# Designing a nanobody against PTS sugar transporter subunit IIB

The target is PTS sugar transporter subunit IIB from Actinomycetes.

Target sequence: MKIITVCTMGIGTSILLKMNVEKVLDQLGLSGSVEASDLGSARGASQSADLIMTNAEMARALSDVAVPVAVVHNFMDTEEIARALREAARQ

Starting nanobody, numbered sequentially rather than by an antibody scheme: QWQLVESGGGLVQAGGSLRLSCTASGFKEPIDFRGWYRQTAGNEREWVAFIDSDGRASYADSVKGRFTISRDNAKNTVYLQMNSLKPEDTAVYYCAAVGLGGRAVDIYWGQGTPVTVSS

All structures and binding outcomes here are computed predictions, not measurements.

## Round 1

Problem: With glutamine in place of Leu100 in CDR3, how should the binder rank against the starting design?

Solution: Above it in predicted binding. Leucine rests against target Met76, whereas glutamine meets target Asn74, and binder Val98 also leaves Met76. An amide may suit this polar loop neighbour better than a hydrocarbon does. The variant becomes the current lead.

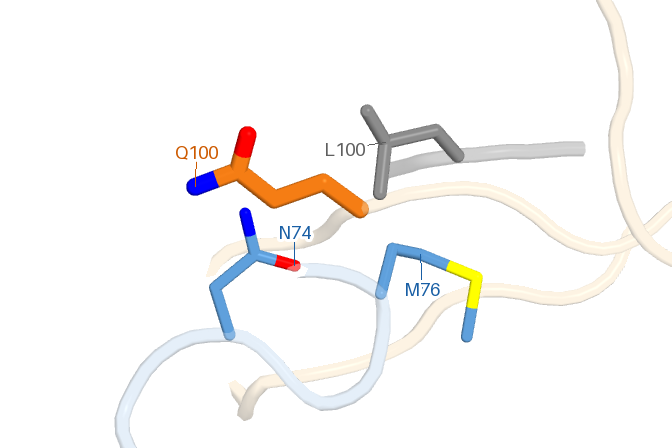
Glutamine (orange) in place of Leu100 (gray), with target Asn74 and Met76 (blue). The close-ups each come from a single predicted structure, whose polar contacts are dashed; only those that persist from model to model count as bonds in the text.

## Round 2

Problem: How does tyrosine in place of Ser58 in CDR2 affect complex formation?

Solution: It is predicted to be strongly disfavoured. Serine sits against Met19 on the target helix, while the variant finds no reliable binding position. A large ring probably cannot fit here, and serine stays.

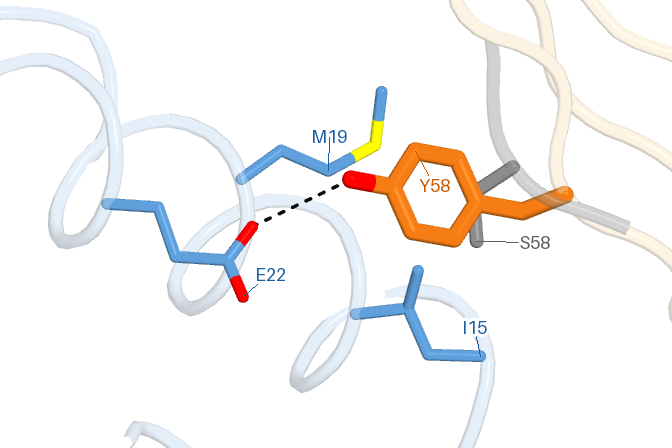
Tyrosine in place of Ser58, with target Ile15, Met19 and Glu22.

## Round 3

Problem: Gain, loss or no change from leucine in place of Phe33 in CDR1?

Solution: A large predicted loss. Phenylalanine spans target Leu16, Met19, Asn20 and Met76, bridging helix and loop. With leucine, the binder's placement becomes uncertain, which suggests that hydrophobicity alone cannot substitute for the broad ring. Phenylalanine is retained.

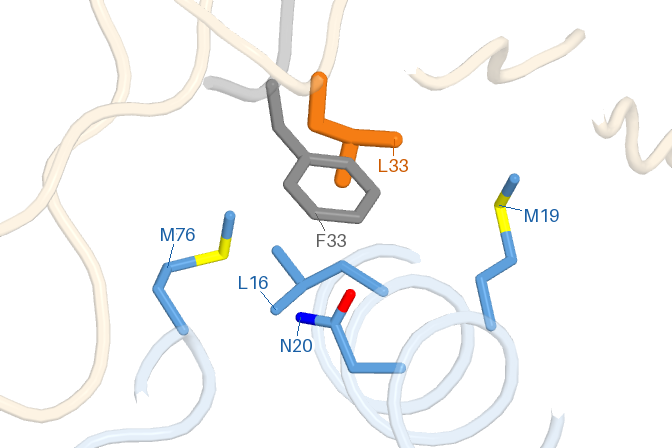
Leucine in place of Phe33, with target Leu16, Met19, Asn20 and Met76.

## Round 4

Problem: Is the effect on affinity of threonine in place of Ala57 in CDR2 positive, negative or null?

Solution: Positive, as modelled. Threonine adds a hydroxyl and a methyl group, but both residues only graze target Met19, so the contacts do not explain the gain. The replacement joins Gln100 in the current lead.

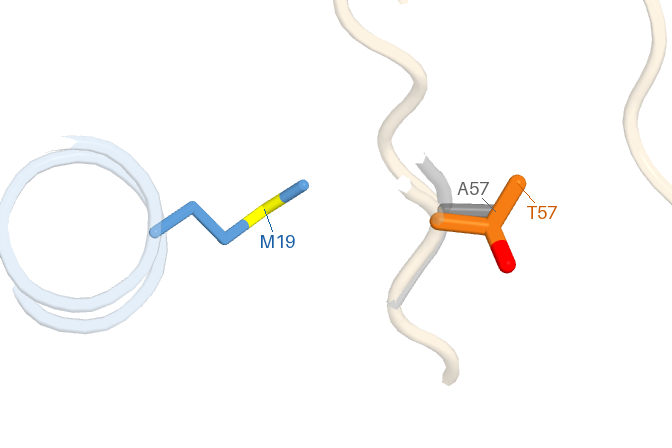
Threonine in place of Ala57, with target Met19.

## Round 5

Problem: Which label fits tryptophan in place of Arg56 in CDR2: gain, loss or neutral?

Solution: A large loss in predicted binding. Arginine lies along target Lys23 and forms a salt bridge with target Asp26. Tryptophan yields no dependable complex, perhaps because its rigid bulk suits this charged patch poorly. It is discarded.

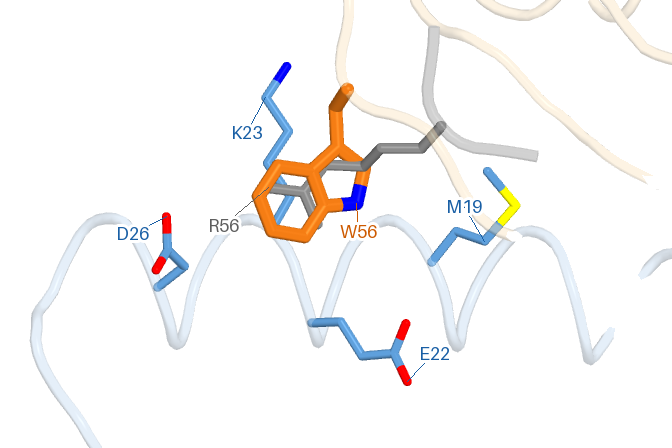
Tryptophan in place of Arg56, with target Met19, Glu22, Lys23 and Asp26.

## Round 6

Problem: In what direction, if any, does methionine in place of Val105 in CDR3 move binding?

Solution: Downward, in the prediction. Valine contacts target Met9, Thr13 and Phe75, and methionine trades Met9 for Met76. Binder Ala104 loses its packing and backbone hydrogen bond with Phe75, and binder Trp47 leaves target Gly12. The longer hydrophobic chain may unsettle its neighbours without enough in return. The current lead stands.

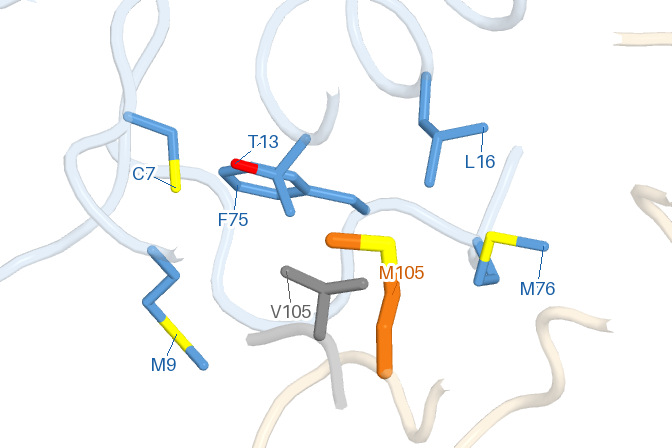
Methionine in place of Val105, with target Cys7, Met9, Thr13, Leu16, Phe75 and Met76.

## Round 7

Problem: With glycine in place of Ala104 in CDR3, how should the binder rank against the current lead?

Solution: About level in predicted binding. Glycine keeps the backbone hydrogen bond to target Phe75 but gives up the packing there. Binder Arg103 gains a backbone hydrogen bond to target Asn55, while binder Val105 leaves target Met9. These changes may cancel out, and alanine stays.

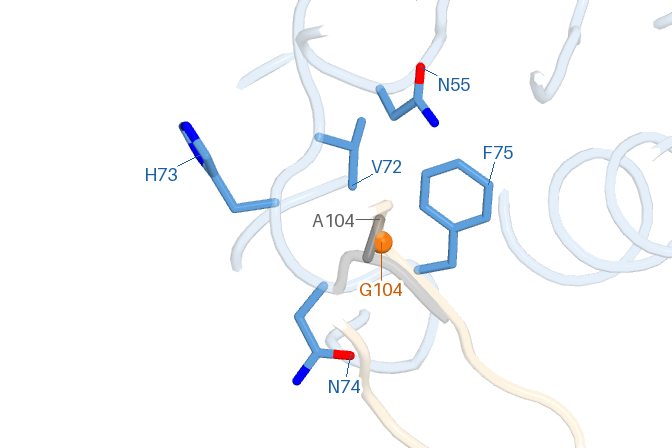
Glycine in place of Ala104, with target Asn55, Val72, His73, Asn74 and Phe75.

## Round 8

Problem: How does glutamine in place of Arg56 in CDR2 affect complex formation?

Solution: It is predicted to be essentially unaffected. The salt bridge to target Asp26 and the contact with Lys23 disappear, and glutamine merely brushes target Met19. Set beside tryptophan, this suggests that a flexible polar chain suffices and the charge is dispensable. The current lead keeps arginine.

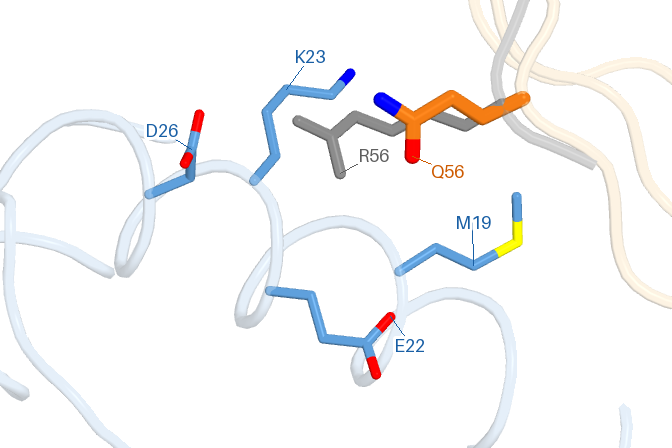
Glutamine in place of Arg56, with target Met19, Glu22, Lys23 and Asp26.

## Round 9

Problem: Gain, loss or no change from arginine in place of Phe50 in CDR2?

Solution: A large predicted loss. The ring covers target Gly12, Leu16 and Met19, whereas the arginine variant cannot be placed with confidence. Burying a charge against this nonpolar surface is probably costly, as nothing there compensates for the water it sheds. Phenylalanine stays.

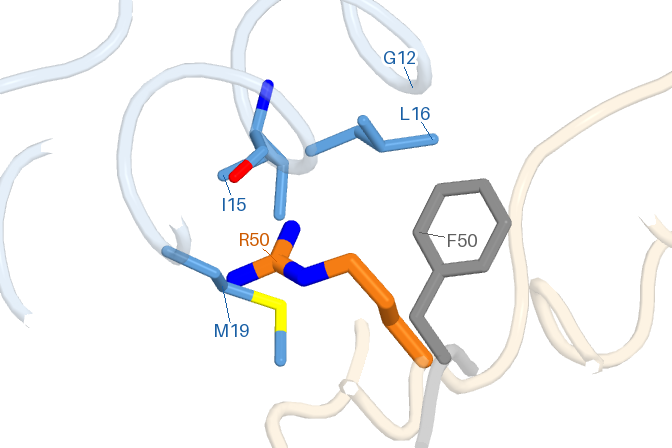
Arginine in place of Phe50, laid onto the earlier design's pose, with target Gly12, Ile15, Leu16 and Met19.

## Round 10

Problem: Is the effect on affinity of leucine in place of Ser58 in CDR2 positive, negative or null?

Solution: Strongly negative, as computed. Leucine is chemically a natural partner for target Met19, which serine touches, yet no convincing complex emerges. As with tyrosine, size is a likely obstacle, and the replacement is dropped.

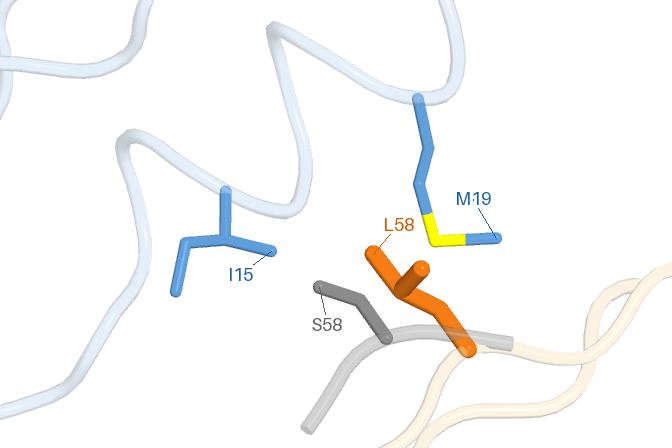
Leucine in place of Ser58, with target Ile15 and Met19.

## Round 11

Problem: Which label fits isoleucine in place of Phe33 in CDR1: gain, loss or neutral?

Solution: A large loss in modelled binding. The ring's fit against target Leu16, Met19, Asn20 and Met76 gives way to an ill-defined complex. Like leucine, branched isoleucine seems unable to mimic a flat aromatic face. The current lead is unchanged.

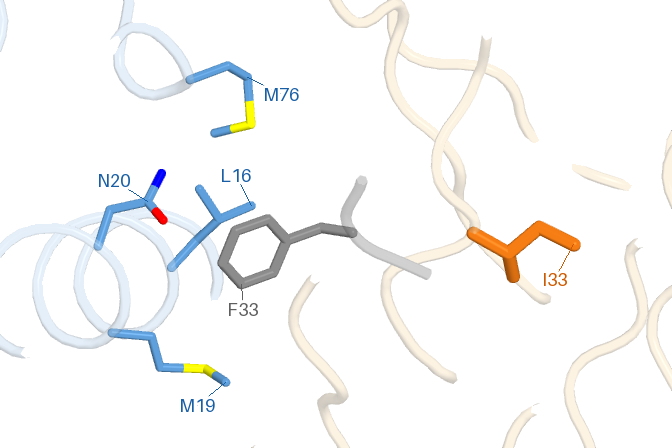
Isoleucine in place of Phe33, laid onto the earlier design's pose, with target Leu16, Met19, Asn20 and Met76.

## Round 12

Problem: In what direction, if any, does threonine in place of Ser58 in CDR2 move binding?

Solution: Sharply downward, in the prediction. Threonine still contacts target Met19. Binder Phe50 gains target Ile15, but binder Trp47 and Val105 lose target Gly12 and Met9, respectively. These modest shifts hardly explain so large a drop. Since the hydroxyl is preserved, even one extra methyl group appears to be too much. Serine stays.

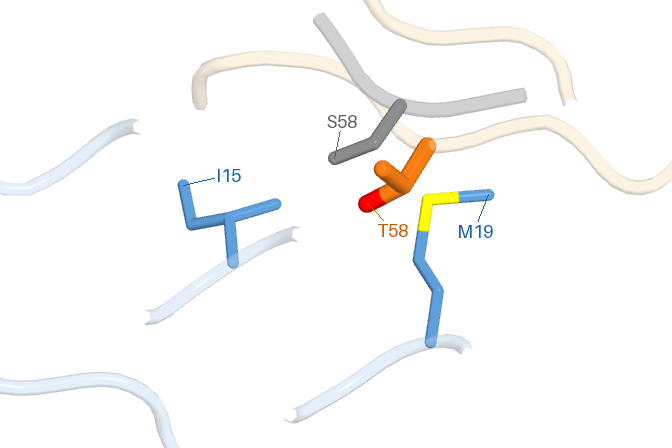
Threonine in place of Ser58, with target Ile15 and Met19.

## Round 13

Problem: Now that the current lead carries Thr57, how should leucine in place of Phe33 in CDR1 rank against it?

Solution: Far below it in predicted binding. This time leucine can be placed, keeping target Leu16, Met19 and Met76 but missing Asn20. Binder Asp52 loses its salt bridge to target Lys23 and binder Val105 leaves target Met9, although binder Phe50 gains target Ile15. Leucine apparently underfills the site and is not kept.

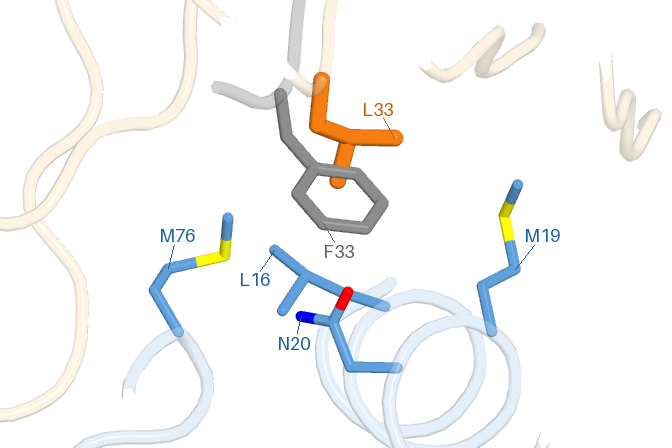
Leucine in place of Phe33, with target Leu16, Met19, Asn20 and Met76.

## Round 14

Problem: How does glutamate in place of Asp54 in CDR2 affect complex formation?

Solution: It is predicted to be disfavoured. Aspartate forms a salt bridge with target Lys23, while glutamate only skims Lys23 and Gln27. Binder Asp52 loses its own bridge to that lysine, and binder Phe50 picks up target Ile15. The charge is the same, so the extra methylene probably misplaces it. Aspartate stays.

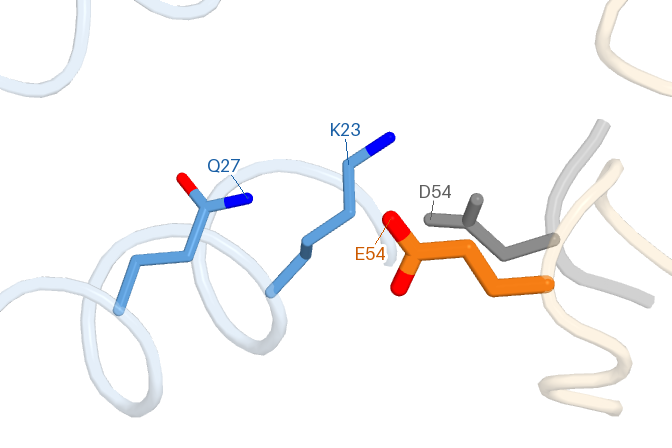
Glutamate in place of Asp54, with target Lys23 and Gln27.

## Round 15

Problem: Gain, loss or no change from tyrosine in place of Phe33 in CDR1?

Solution: A predicted loss, though milder than with leucine or isoleucine. Tyrosine preserves the ring's contacts and adds a hydrogen bond to target Asn20. Accommodating the hydroxyl in mostly nonpolar surroundings may cost more than that bond returns. The current lead keeps phenylalanine.

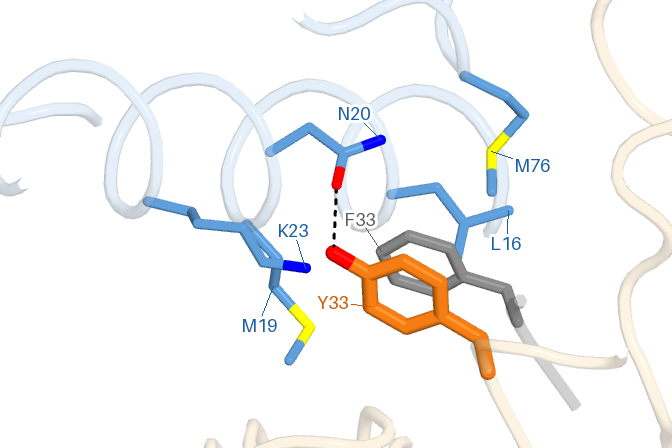
Tyrosine in place of Phe33, with target Leu16, Met19, Asn20, Lys23 and Met76.

## Round 16

Problem: Is the effect on affinity of glutamine in place of Val105 in CDR3 positive, negative or null?

Solution: Positive, as modelled. Valine touches target Met9, Thr13 and Phe75, whereas glutamine has no lasting partner on the target, and the binder shifts position. Binder Ala104 loses its hydrogen bond and packing with Phe75. In exchange, framework Tyr37 settles against target Ile11 and hydrogen-bonds to its backbone, while framework Trp47 forms a backbone-to-backbone hydrogen bond with target Gly10.

The benefit thus seems indirect. Hydrophobic methionine stays on valine's patch, but polar glutamine may release it and let the framework engage. This variant becomes the current lead.

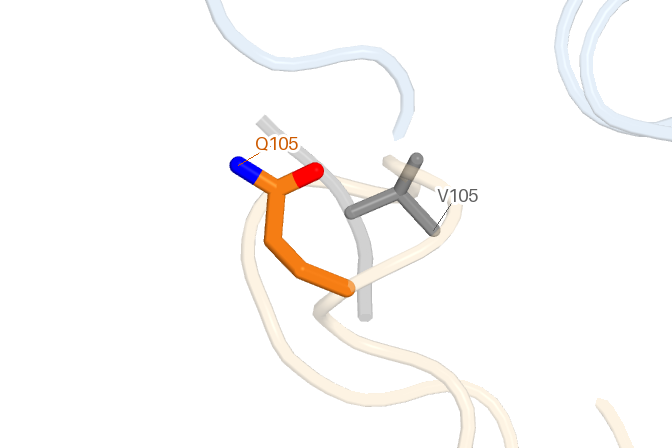
Glutamine in place of Val105, with the old binder laid onto the new pose and no target residue close enough to draw.

## Round 17

Problem: With Gln105 now in the binder, which label fits leucine in place of Phe33 in CDR1: gain, loss or neutral?

Solution: A large loss in predicted binding. Phenylalanine still meets target Leu16, Met19, Asn20 and Met76 after the shift, and leucine leaves no trustworthy arrangement. The need for the ring appears to persist, and the current lead stands.

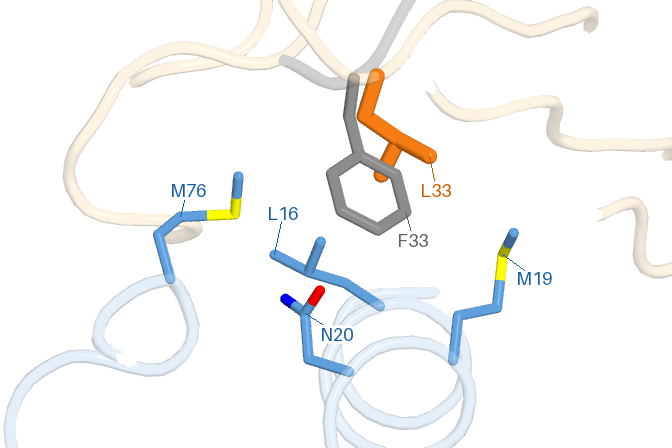
Leucine in place of Phe33, with target Leu16, Met19, Asn20 and Met76.

## Round 18

Problem: In what direction, if any, does glutamate in place of Ile107 in CDR3 move binding?

Solution: Steeply downward, in the prediction. Isoleucine makes only glancing contact with target Ile11, yet the variant has no reliable placement. A charge may be unwelcome beside that hydrophobic residue, or may disturb CDR3 itself; the contacts do not settle which. Isoleucine stays.

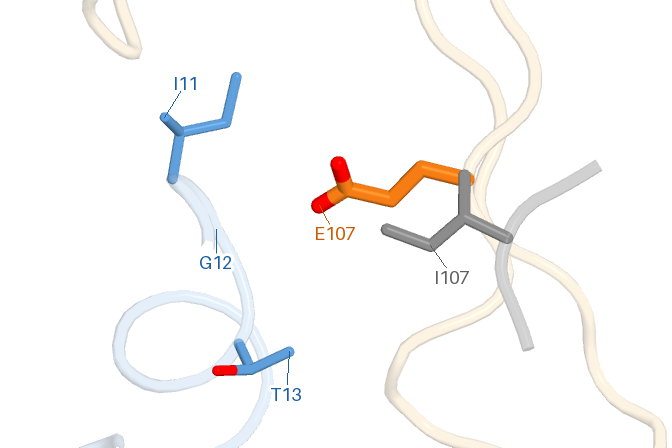
Glutamate in place of Ile107, with target Ile11, Gly12 and Thr13.

## The final design

The best design comes from round 16 and carries threonine in place of Ala57, glutamine in place of Leu100 and glutamine in place of Val105. It ranks far above the start in predicted binding, and its interface is modelled with confidence.

Final sequence: QWQLVESGGGLVQAGGSLRLSCTASGFKEPIDFRGWYRQTAGNEREWVAFIDSDGRTSYADSVKGRFTISRDNAKNTVYLQMNSLKPEDTAVYYCAAVGQGGRAQDIYWGQGTPVTVSS

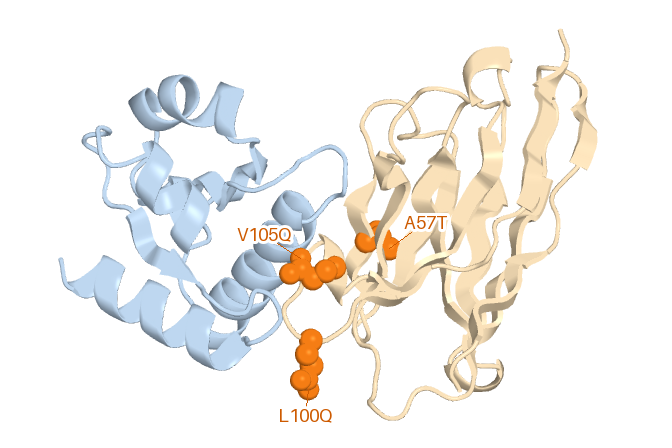
The whole final complex, with the target pale blue, the binder pale orange and the side chains that differ from the start as orange spheres.

## What this target wants from a binder

The predictions favour an aromatic core. Binder Phe33, Trp47 and Phe50 together cover target Gly12, Ile15, Leu16 and Met19, with Phe33 also reaching Asn20 and Met76. Among the residues tried, phenylalanine does best at positions 33 and 50, and small serine at 58.

At the charged edge, binder Asp32, Asp52 and Asp54 form salt bridges with target Lys23, and position 54 prefers the shorter acid. Binder Arg56 pairs with target Asp26, though glutamine serves about as well.

Along the target's loops, binder Tyr37, Ala104 and Trp109 gather around Ile11, while the backbones of binder Trp47 and Gly101 bond to target Gly10 and to Asn74 and Phe75, respectively. The predictions favour glutamine at binder positions 100 and 105 and threonine at 57, although none is a main contact in the final complex.

In the binder, they argue against aliphatic residues or an added hydroxyl at 33, enlargement at 58, a bulky ring at 56, arginine at 50, methionine at 105 and glutamate at 107.